# Substitutions in a minibinder against a Burkholderia plasmid mobilization protein

The binder covers a mostly helical surface of a plasmid mobilization protein from Burkholderia, where exposed hydrophobic side chains lie among charged ones beside a short loop. Two binder helices run along this surface. All structures and binding outcomes here are computed, and none is measured.

Target sequence: MLSKVLHDEPPGASTVKPASAEKIQLNVQLTQDEHSALCAAAASEGLRRTEWVVKLIRATLTRKPQFNRAELDALMESNRQIAAIGRNLNQIARNINMDPNASRSVTVERIRELLAEIDEHQVEVRMLTDASLNRWSTSS

Starting binder: DEEIIELLEKVQKRYFIKYFLKFVKKHIKKIQEKIAEIENGDPEETLDELLELIKKYRKLFADFREILGDDKEEYREAFIKFIEED

Backbone model:
Amino acid sequence: MLSKVLHDEPPGASTVKPASAEKIQLNVQLTQDEHSALCAAAASEGLRRTEWVVKLIRATLTRKPQFNRAELDALMESNRQIAAIGRNLNQIARNINMDPNASRSVTVERIRELLAEIDEHQVEVRMLTDASLNRWSTSS
Amino acid sequence: DEEIIELLEKVQKRYFIKYFLKFVKKHIKKIQEKIAEIENGDPEETLDELLELIKKYRKLFADFREILGDDKEEYREAFIKFIEED
């Protein structure tokens, strides 16, 4: 009778390296339509299929450039308030332009500069919001 | 250990976004107050202040977008920077 050989390396005691650089391979099955959509999505971002999938998985699990619903609602509300401010400034500029006092033309130029800054801000907010929604719209 | 770090980063991100939105609200209130001053007939100095507020607001959004980019290890430093800048 052979004595039982010790295999007493408890698996939990060995340091599985926290270096997540080691890669584990997954095999998945896709329909032809799913595979074609994946290839098109990856190509549109200049990525290989596997790179695109890994990027999507990472975005889902660890890094999300997206706001949650409450955060997005608050951002869109603040953007509406800025838009209302822009309309008020535009009306003030029109009222000043109708004033016969010549010294107010510098004030109107300042207001137009402000409106340009607000317009650029709203474009940037829209691009930030649309990029997040565009990333997820292919799943709906 | 790494699990705890990831959890702390997720909590910092939510708190960072919440604090950023609080600053956005505060700056909108300042802009609305400056517009009311313009309507009451004190425009020249007020317009320059309003322009600087809006440029600062845009810079905050640009910084926020860059901080939320690809490097999650920077959330701690970004949070401190937002607190220090107002």
């Amino acid at each position: 009778m052979l004595s039982k050989v010790l295999h007493d390396e408890p698996p939990g005691a060995s340091t599985v390296k926290p270096a997540s650089a080691e890669k584990i391979q997954l095999n998945v099955q896709l329909t032809q339509d799913e595979h074609s959509a994946l290839c098109a999505a990856a190509a549109s971002e200049g990525l290989r299929r596997t790179e695109w999938v890994v990027k999507l998985i990472r975005a889902t699990l660890t890094r999300k450039p997206q706001f949650n619903r409450a955060e997005l609602d608050a951002l869109m509300e603040s953007n509406r308030q800025i838009a209302a401010i822009g309309r008020n400034l535009n009306q003030i500029a029109r009222n000043i332009n109708m004033d016969p006092n010549a010294s107010r033309s510098v004030t109107v130029e300042r207001i137009r500069e402000l409106l340009a800054e607000i317009d650029e801000h709203q474009v940037e907010v829209r691009m930030l919001t649309d990029a997040s929604l565009n990333r997820w719209s292919t799943s709906s | 250990d790494e699990e705890i770090i990831e959890l702390l980063e997720k909590v910092q991100k939510r708190y960072f976004i919440k604090y950023f939105l609080k600053f956005v609200k505060k700056h909108i209130k300042k802009i609305q107050e400056k517009i009311a001053e313009i309507e009451n007939g004190d425009p020249e100095e007020t317009l320059d202040e309003l322009l600087e507020l809006i440029k600062k607001y845009r810079k905050l959004f640009a910084d926020f977008r860059e901080i939320l980019g690809d490097d999650k290890e920077e959330y701690r430093e970004a949070f401190i920077k937002f607190i220090e800048e107002d």

Every substitution is in the binder. Each design is compared with the parent, the best design up to that point.

## R58E and A62S

What follows from putting glutamate and serine into helix 2? The pair is predicted to diminish binding greatly. The parent's Arg58 forms salt bridges with target Glu117 and Glu120, while its Ala62 only grazes target Glu124. The new design cannot be placed reliably. Charge repulsion at 58 is a likely cause, though the substitutions are not separated.

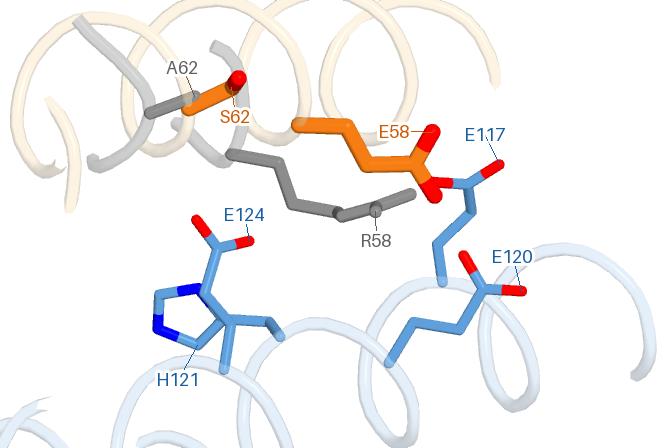
R58E and A62S, laid onto the parent's pose near target Glu117, Glu120, His121 and Glu124, with old side chains gray, new ones orange and target residues blue. Only one of the repeated predictions is pictured each time, with dashes for its possible hydrogen bonds; some don't hold up in repeat predictions, and the text doesn't count them.

## F61L

How does leucine compare with phenylalanine in helix 2? It comes out behind in the prediction. Phe61 rests against target Leu75, His121 and Val125, whereas the leucine design has no dependable placement. The smaller side chain may underfill this patch.

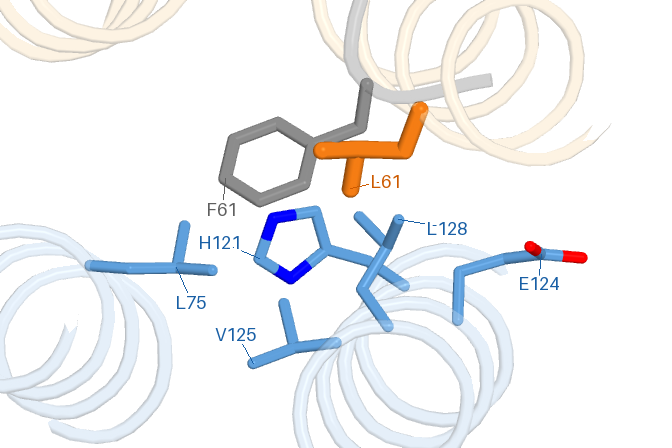
F61L with target Leu75, His121, Val125 and Leu128.

## K25L

What happens when a helix 1 lysine becomes leucine? The substitution is predicted to diminish binding, and the binder's position becomes uncertain. Lys25 has no lasting contact with the target, so the contacts offer no explanation.

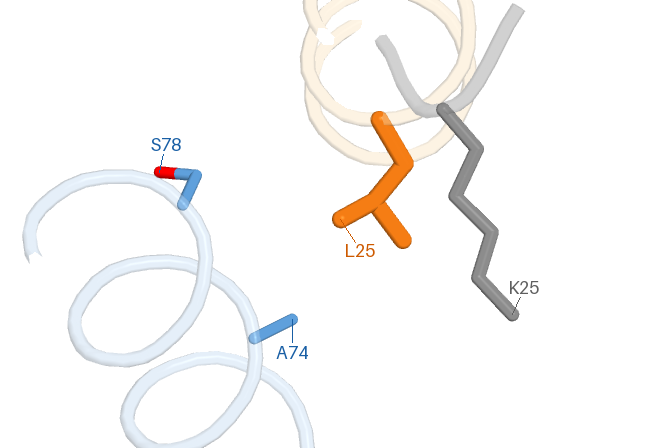
K25L near target Ala74 and Ser78.

## L21Q

How does glutamine fare at position 21 of helix 1? It comes out behind in the prediction. Leu21 lies against target Glu71, Ala74 and Leu75, but the glutamine design yields no trustworthy arrangement. A polar amide probably suits this largely nonpolar spot poorly.

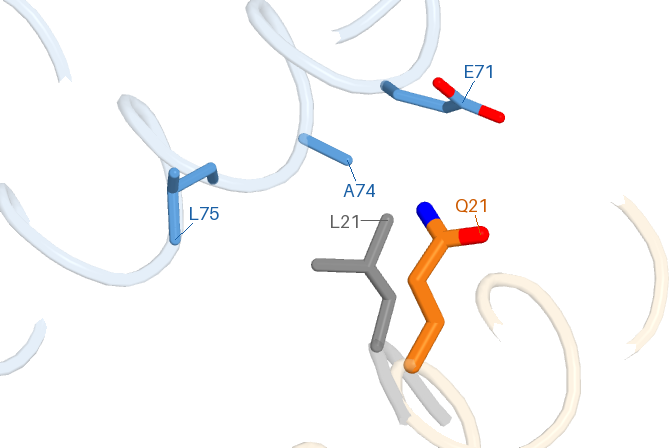
L21Q, laid onto the parent's pose, with target Glu71, Ala74 and Leu75.

## Y15A

What does trimming a helix 1 tyrosine to alanine do? It is predicted to boost binding, and this design becomes the parent. Neither residue consistently touches the target. Alanine's preference for helices might help, but the contacts do not account for the gain.

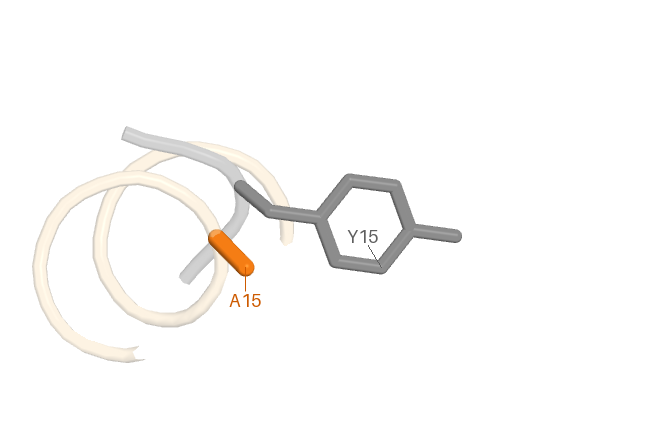
Y15A, with no target residue close enough to draw.

## K25L with Ala15 present

How does Leu25 fare in the new parent? It comes out far behind in the prediction. Again Lys25 has no regular partner on the target and the leucine design cannot be positioned with confidence, so the cause stays unclear.

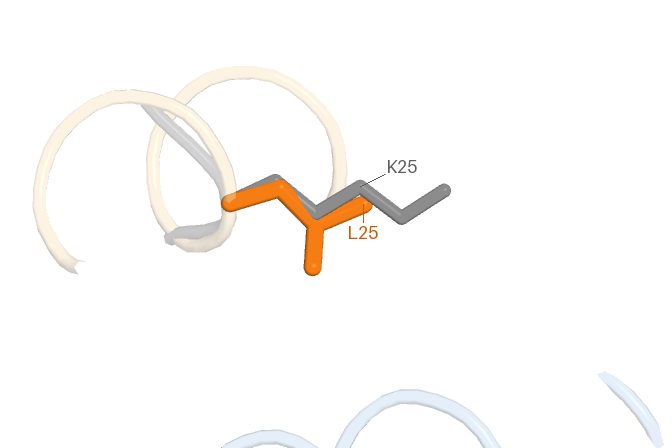
K25L, laid onto the parent's pose, with no target residue within drawing range.

## R65K

What comes of exchanging one positive residue for another in helix 2? Lysine comes out ahead in the prediction and is carried forward. Arg65 touches target Met127 and Leu128, while Lys65 keeps only Leu128. Elsewhere, binder Asp48 settles against target Arg110. The slimmer side chain may fit more easily.

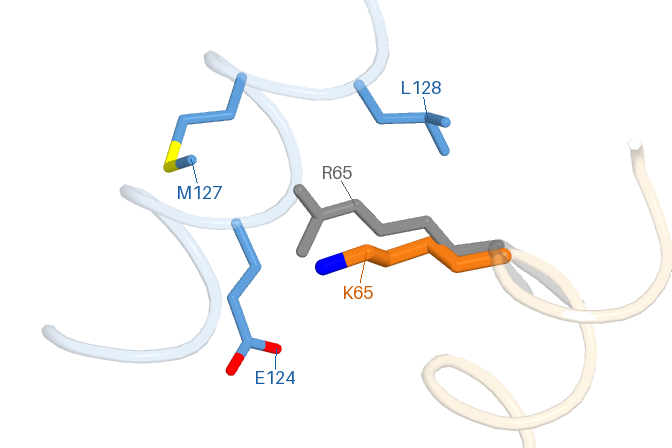
R65K with target Glu124, Met127 and Leu128.

## R58H

How does histidine serve at position 58? It is predicted to diminish binding sharply. Arg58 forms salt bridges with target Glu117, Glu120 and Glu124. His58 hydrogen-bonds to Glu117 and touches Glu120 and His121, but makes no salt bridge, although binder Lys65 picks up Glu124. Shorter and mostly uncharged, histidine seems a poor match for this acidic cluster.

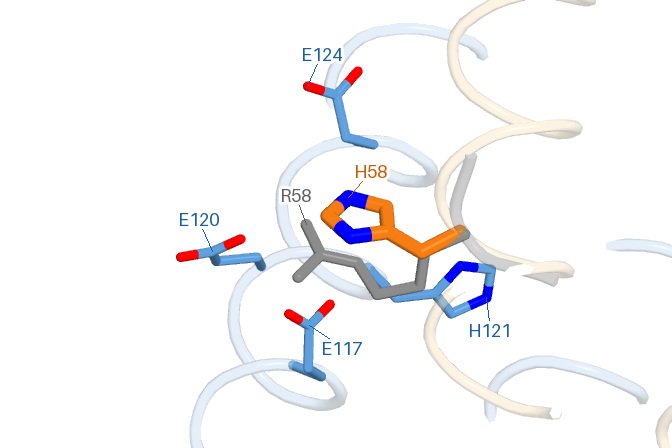
R58H with target Glu117, Glu120, His121 and Glu124, the old binder laid onto the new pose.

## K22F and L50M

What results from one substitution in each helix? Together they are predicted to boost binding, and both enter the parent. Position 22 stays clear of the target before and after. Met50 keeps leucine's contact with target Leu114 and also reaches Leu89, while binder Tyr57 meets target Ile82. Added hydrophobic contact may help, but neither substitution can be credited alone.

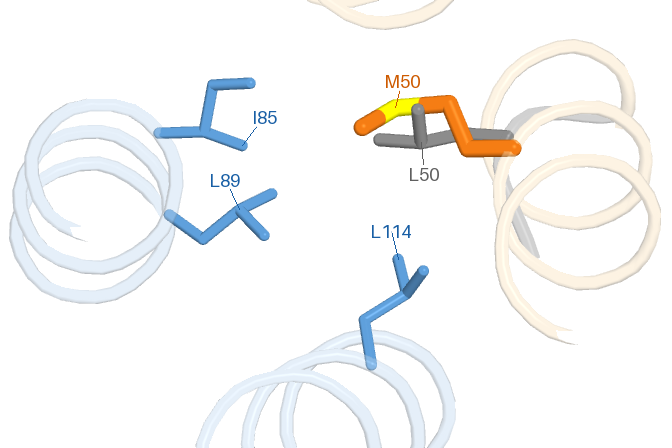
L50M with target Ile85, Leu89 and Leu114.

## F64Y

What does adding a hydroxyl to this helix 2 ring do? The design comes out far behind in the prediction. Both rings touch target Phe67 and Leu128, but binder Lys13 loses its hydrogen bond to target Gln66, and other contacts slip. The hydroxyl may be costly to bury among nonpolar neighbors.

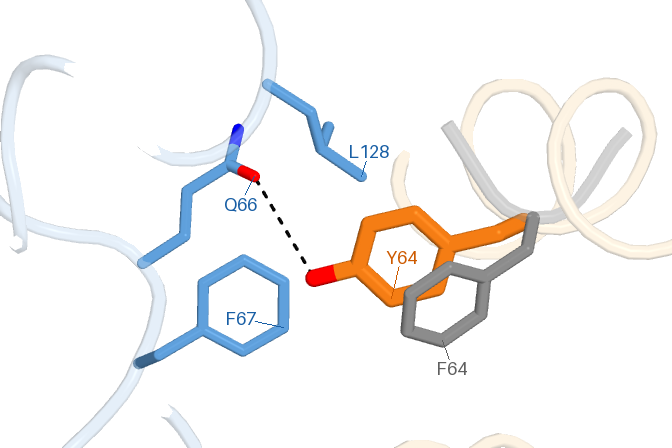
F64Y with target Gln66, Phe67 and Leu128.

## L21I, I35T and M50L

How do two helix 1 substitutions fare with leucine restored at 50? The combination comes out ahead in the prediction and becomes the parent. Ile21 keeps target Glu71 and Leu75 but gives up Ala74. Thr35 keeps Ile85 but gives up Asn88 and Leu89, and Leu50 retains only Leu114. Binder Val24 now meets target Leu75. These mostly reduced contacts do not explain the gain or show which substitution supplies it.

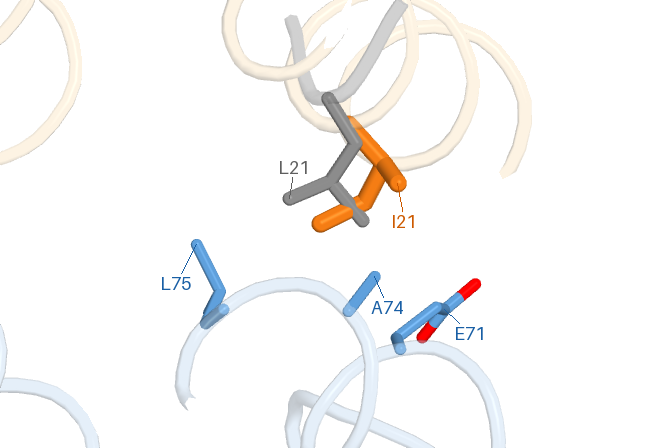
L21I with target Glu71, Ala74 and Leu75, the old binder laid onto the new pose.

## F61L in the updated parent

What does Leu61 do in this background? It is predicted to diminish binding greatly. Leucine keeps target His121 and Val125 but loses the ring's contact with Leu128. The binder shifts, and its Leu68 leaves target Phe67. Both leucine designs suggest that this site needs phenylalanine's bulk.

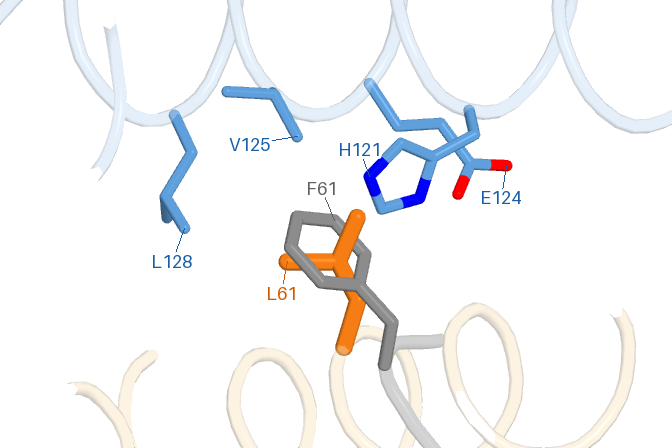
F61L with target His121, Val125 and Leu128, the old binder laid onto the new pose.

## L51E, R58K and K65R

What happens when helix 2 receives these charged residues? The design comes out behind in the prediction. Glu51 trades leucine's contact with target Glu113 for a salt bridge to Arg110, still touching Leu114. Lys58 bridges to Glu117 and Glu120 but not Glu124, which Arg65 takes up while leaving Leu128. The binder also shifts. New salt bridges may not repay the lost packing, though no single substitution can be blamed.

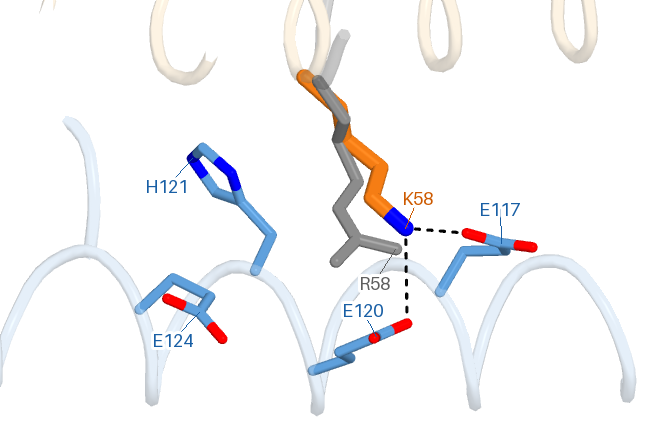
R58K with target Glu117, Glu120, His121 and Glu124.

## A36K

What is the effect of lysine at position 36 of helix 1? Predicted binding is essentially unchanged, so the parent stays. Neither side chain holds a contact with the target, which probably explains the tolerance.

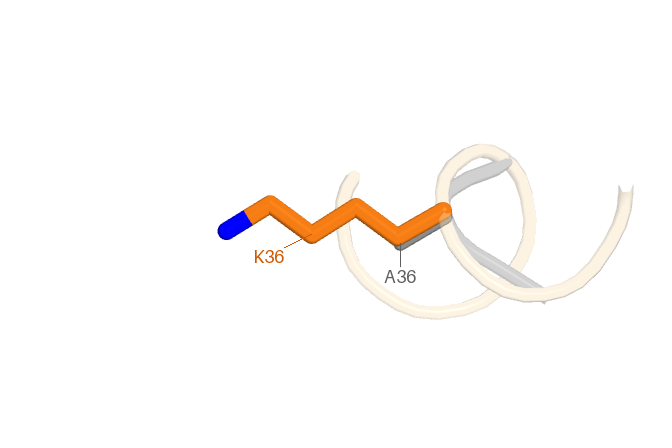
A36K, with no target residue near enough to show.

## V24F

How does a larger side chain fare at position 24 of helix 1? Phenylalanine is predicted to diminish binding. Like valine, it touches target Leu75. Helix 1 gains contacts elsewhere, but binder Tyr57 loses its hydrogen bond to target His121. The ring may disturb how the helices sit together on the target.

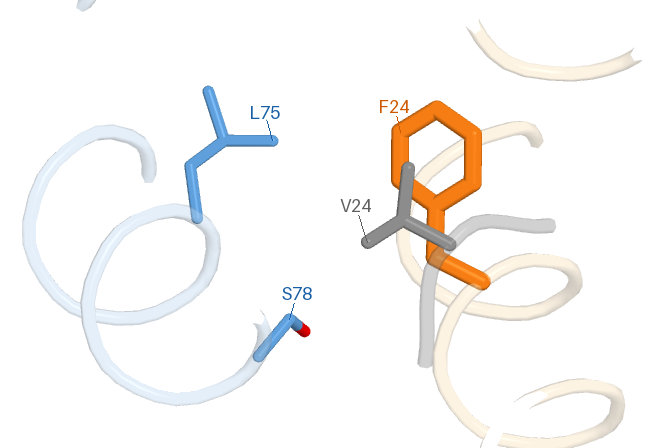
V24F with target Leu75 and Ser78.

## I21R and E74V

What follows from arginine in helix 1 and valine in a binder loop? The pair comes out far behind in the prediction. Arg21 touches target Ala74 in place of isoleucine's Glu71 and Leu75. Binder position 74, previously free, now brushes target Lys64. The binder moves, and its Arg14 loses a salt bridge to target Glu71. As with glutamine, polarity at 21 is a plausible cause, though Val74 may contribute.

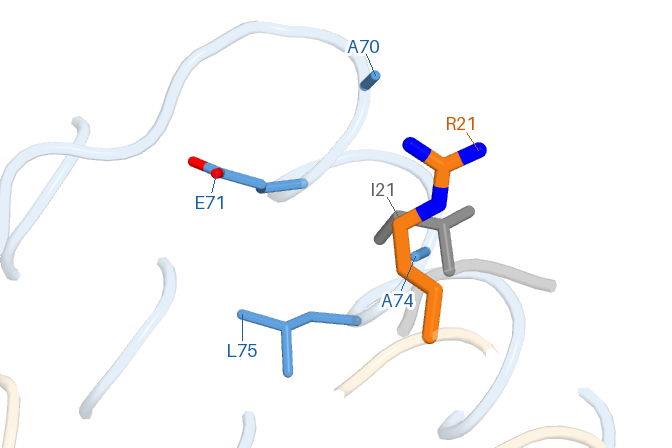
I21R with target Glu71, Ala74 and Leu75.

## Q32N, R58K and E74K

How do substitutions in both helices and the loop combine? They are predicted to diminish binding. Asn32 exchanges glutamine's contact with target Ile85 for a hydrogen bond to Gln81. Lys58 again misses target Glu124, and binder position 74 remains unengaged. Binder Tyr57 switches its hydrogen bond from target His121 to Ser78. Lysine's shorter reach may matter, but it is never tested alone at 58.

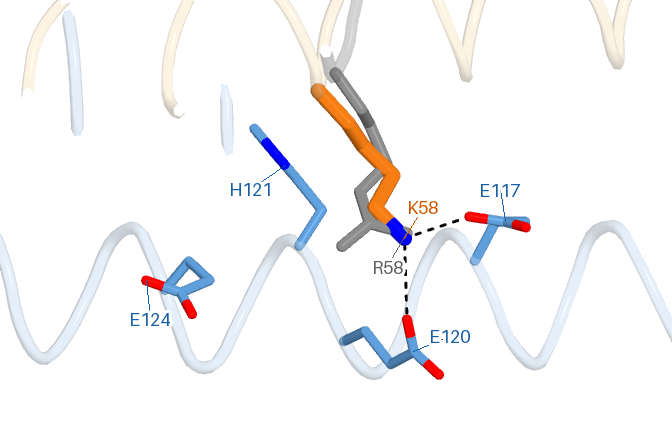
R58K with target Glu117, Glu120, His121 and Glu124.

## I17N

What does asparagine do at position 17 of helix 1? It comes out behind in the prediction. Asn17 keeps isoleucine's contact with target Phe67 and adds hydrogen bonds to Gln66 and Glu71. However, the binder shifts, losing contacts that include its Gln32 with target Ile85 and its Lys65 with target Leu128. The local bonds apparently do not offset the altered fit.

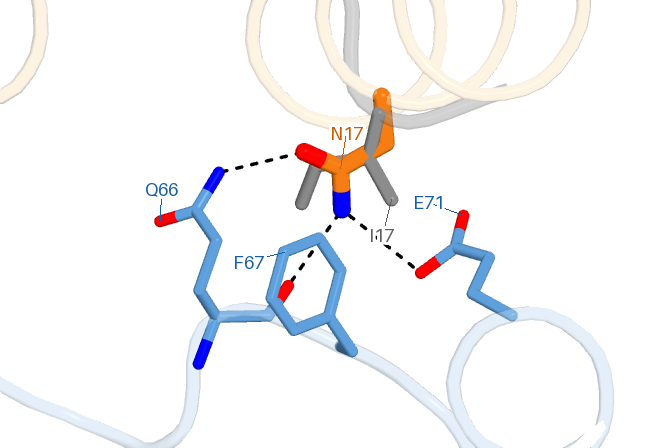
I17N with target Gln66, Phe67 and Glu71, the old binder laid onto the new pose.

## K10Y

How does tyrosine fare early in helix 1? It comes out about level in the prediction and is not kept. Lys10 sits near the like charge of target Lys64, while Tyr10 finds no stable partner and the binder shifts. Removing that possible repulsion brings no evident benefit.

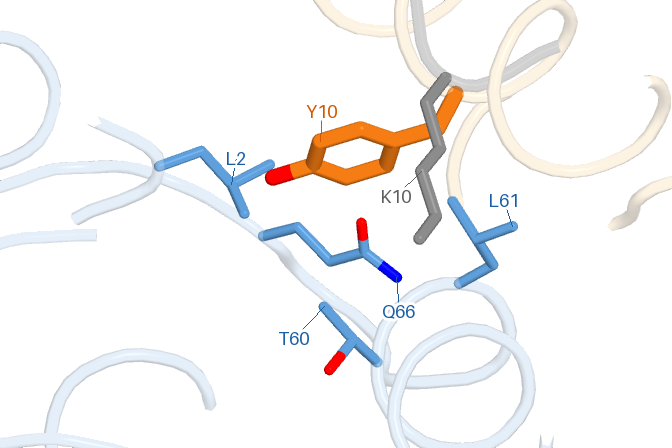
K10Y with target Leu2, Thr60, Leu61 and Gln66, the old binder laid onto the new pose.

## What the target wants from a binder

The best design carries Y15A, L21I, K22F, I35T and R65K. It comes out far ahead of the start in the prediction, with a confidently modelled interface.

Final binder: DEEIIELLEKVQKRAFIKYFIFFVKKHIKKIQEKTAEIENGDPEETLDELLELIKKYRKLFADFKEILGDDKEEYREAFIKFIEED

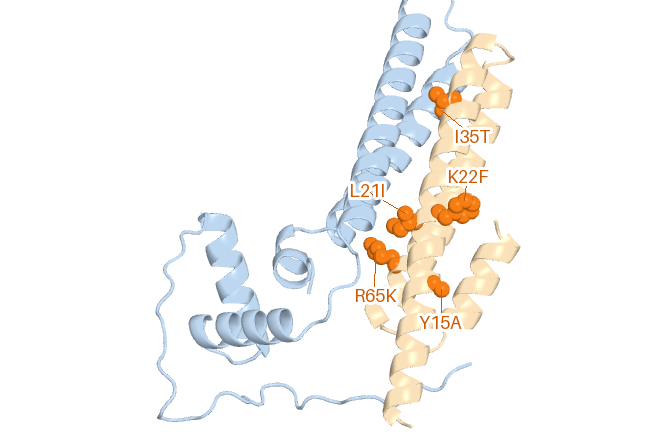
The final complex, with the target pale blue, the binder pale orange and side chains that differ from the start as orange spheres.

On helix 1, the predictions favor aliphatic side chains: Ile17 against target Phe67, and Ile21 and a compact Val24 against target Leu75. Binder Ile28, Ile31 and Ile38 continue this strip over target Ile82, Ile85 and Ile92, though they are not varied here.

On helix 2, they favor arginine at 58 for target Glu117, Glu120 and Glu124, phenylalanine at 61 for target His121, Val125 and Leu128, phenylalanine over tyrosine at 64, and lysine over arginine at 65. Binder Leu47, Leu50 and Leu51 cover the region around target Ile111 and Leu114.

The predictions discourage polar residues at binder positions 17 and 21, a bulky ring at 24, loss of positive charge at 58, and leucine at 25 or 61. They favor preserving the overall fit of both helices over adding isolated hydrogen bonds or salt bridges.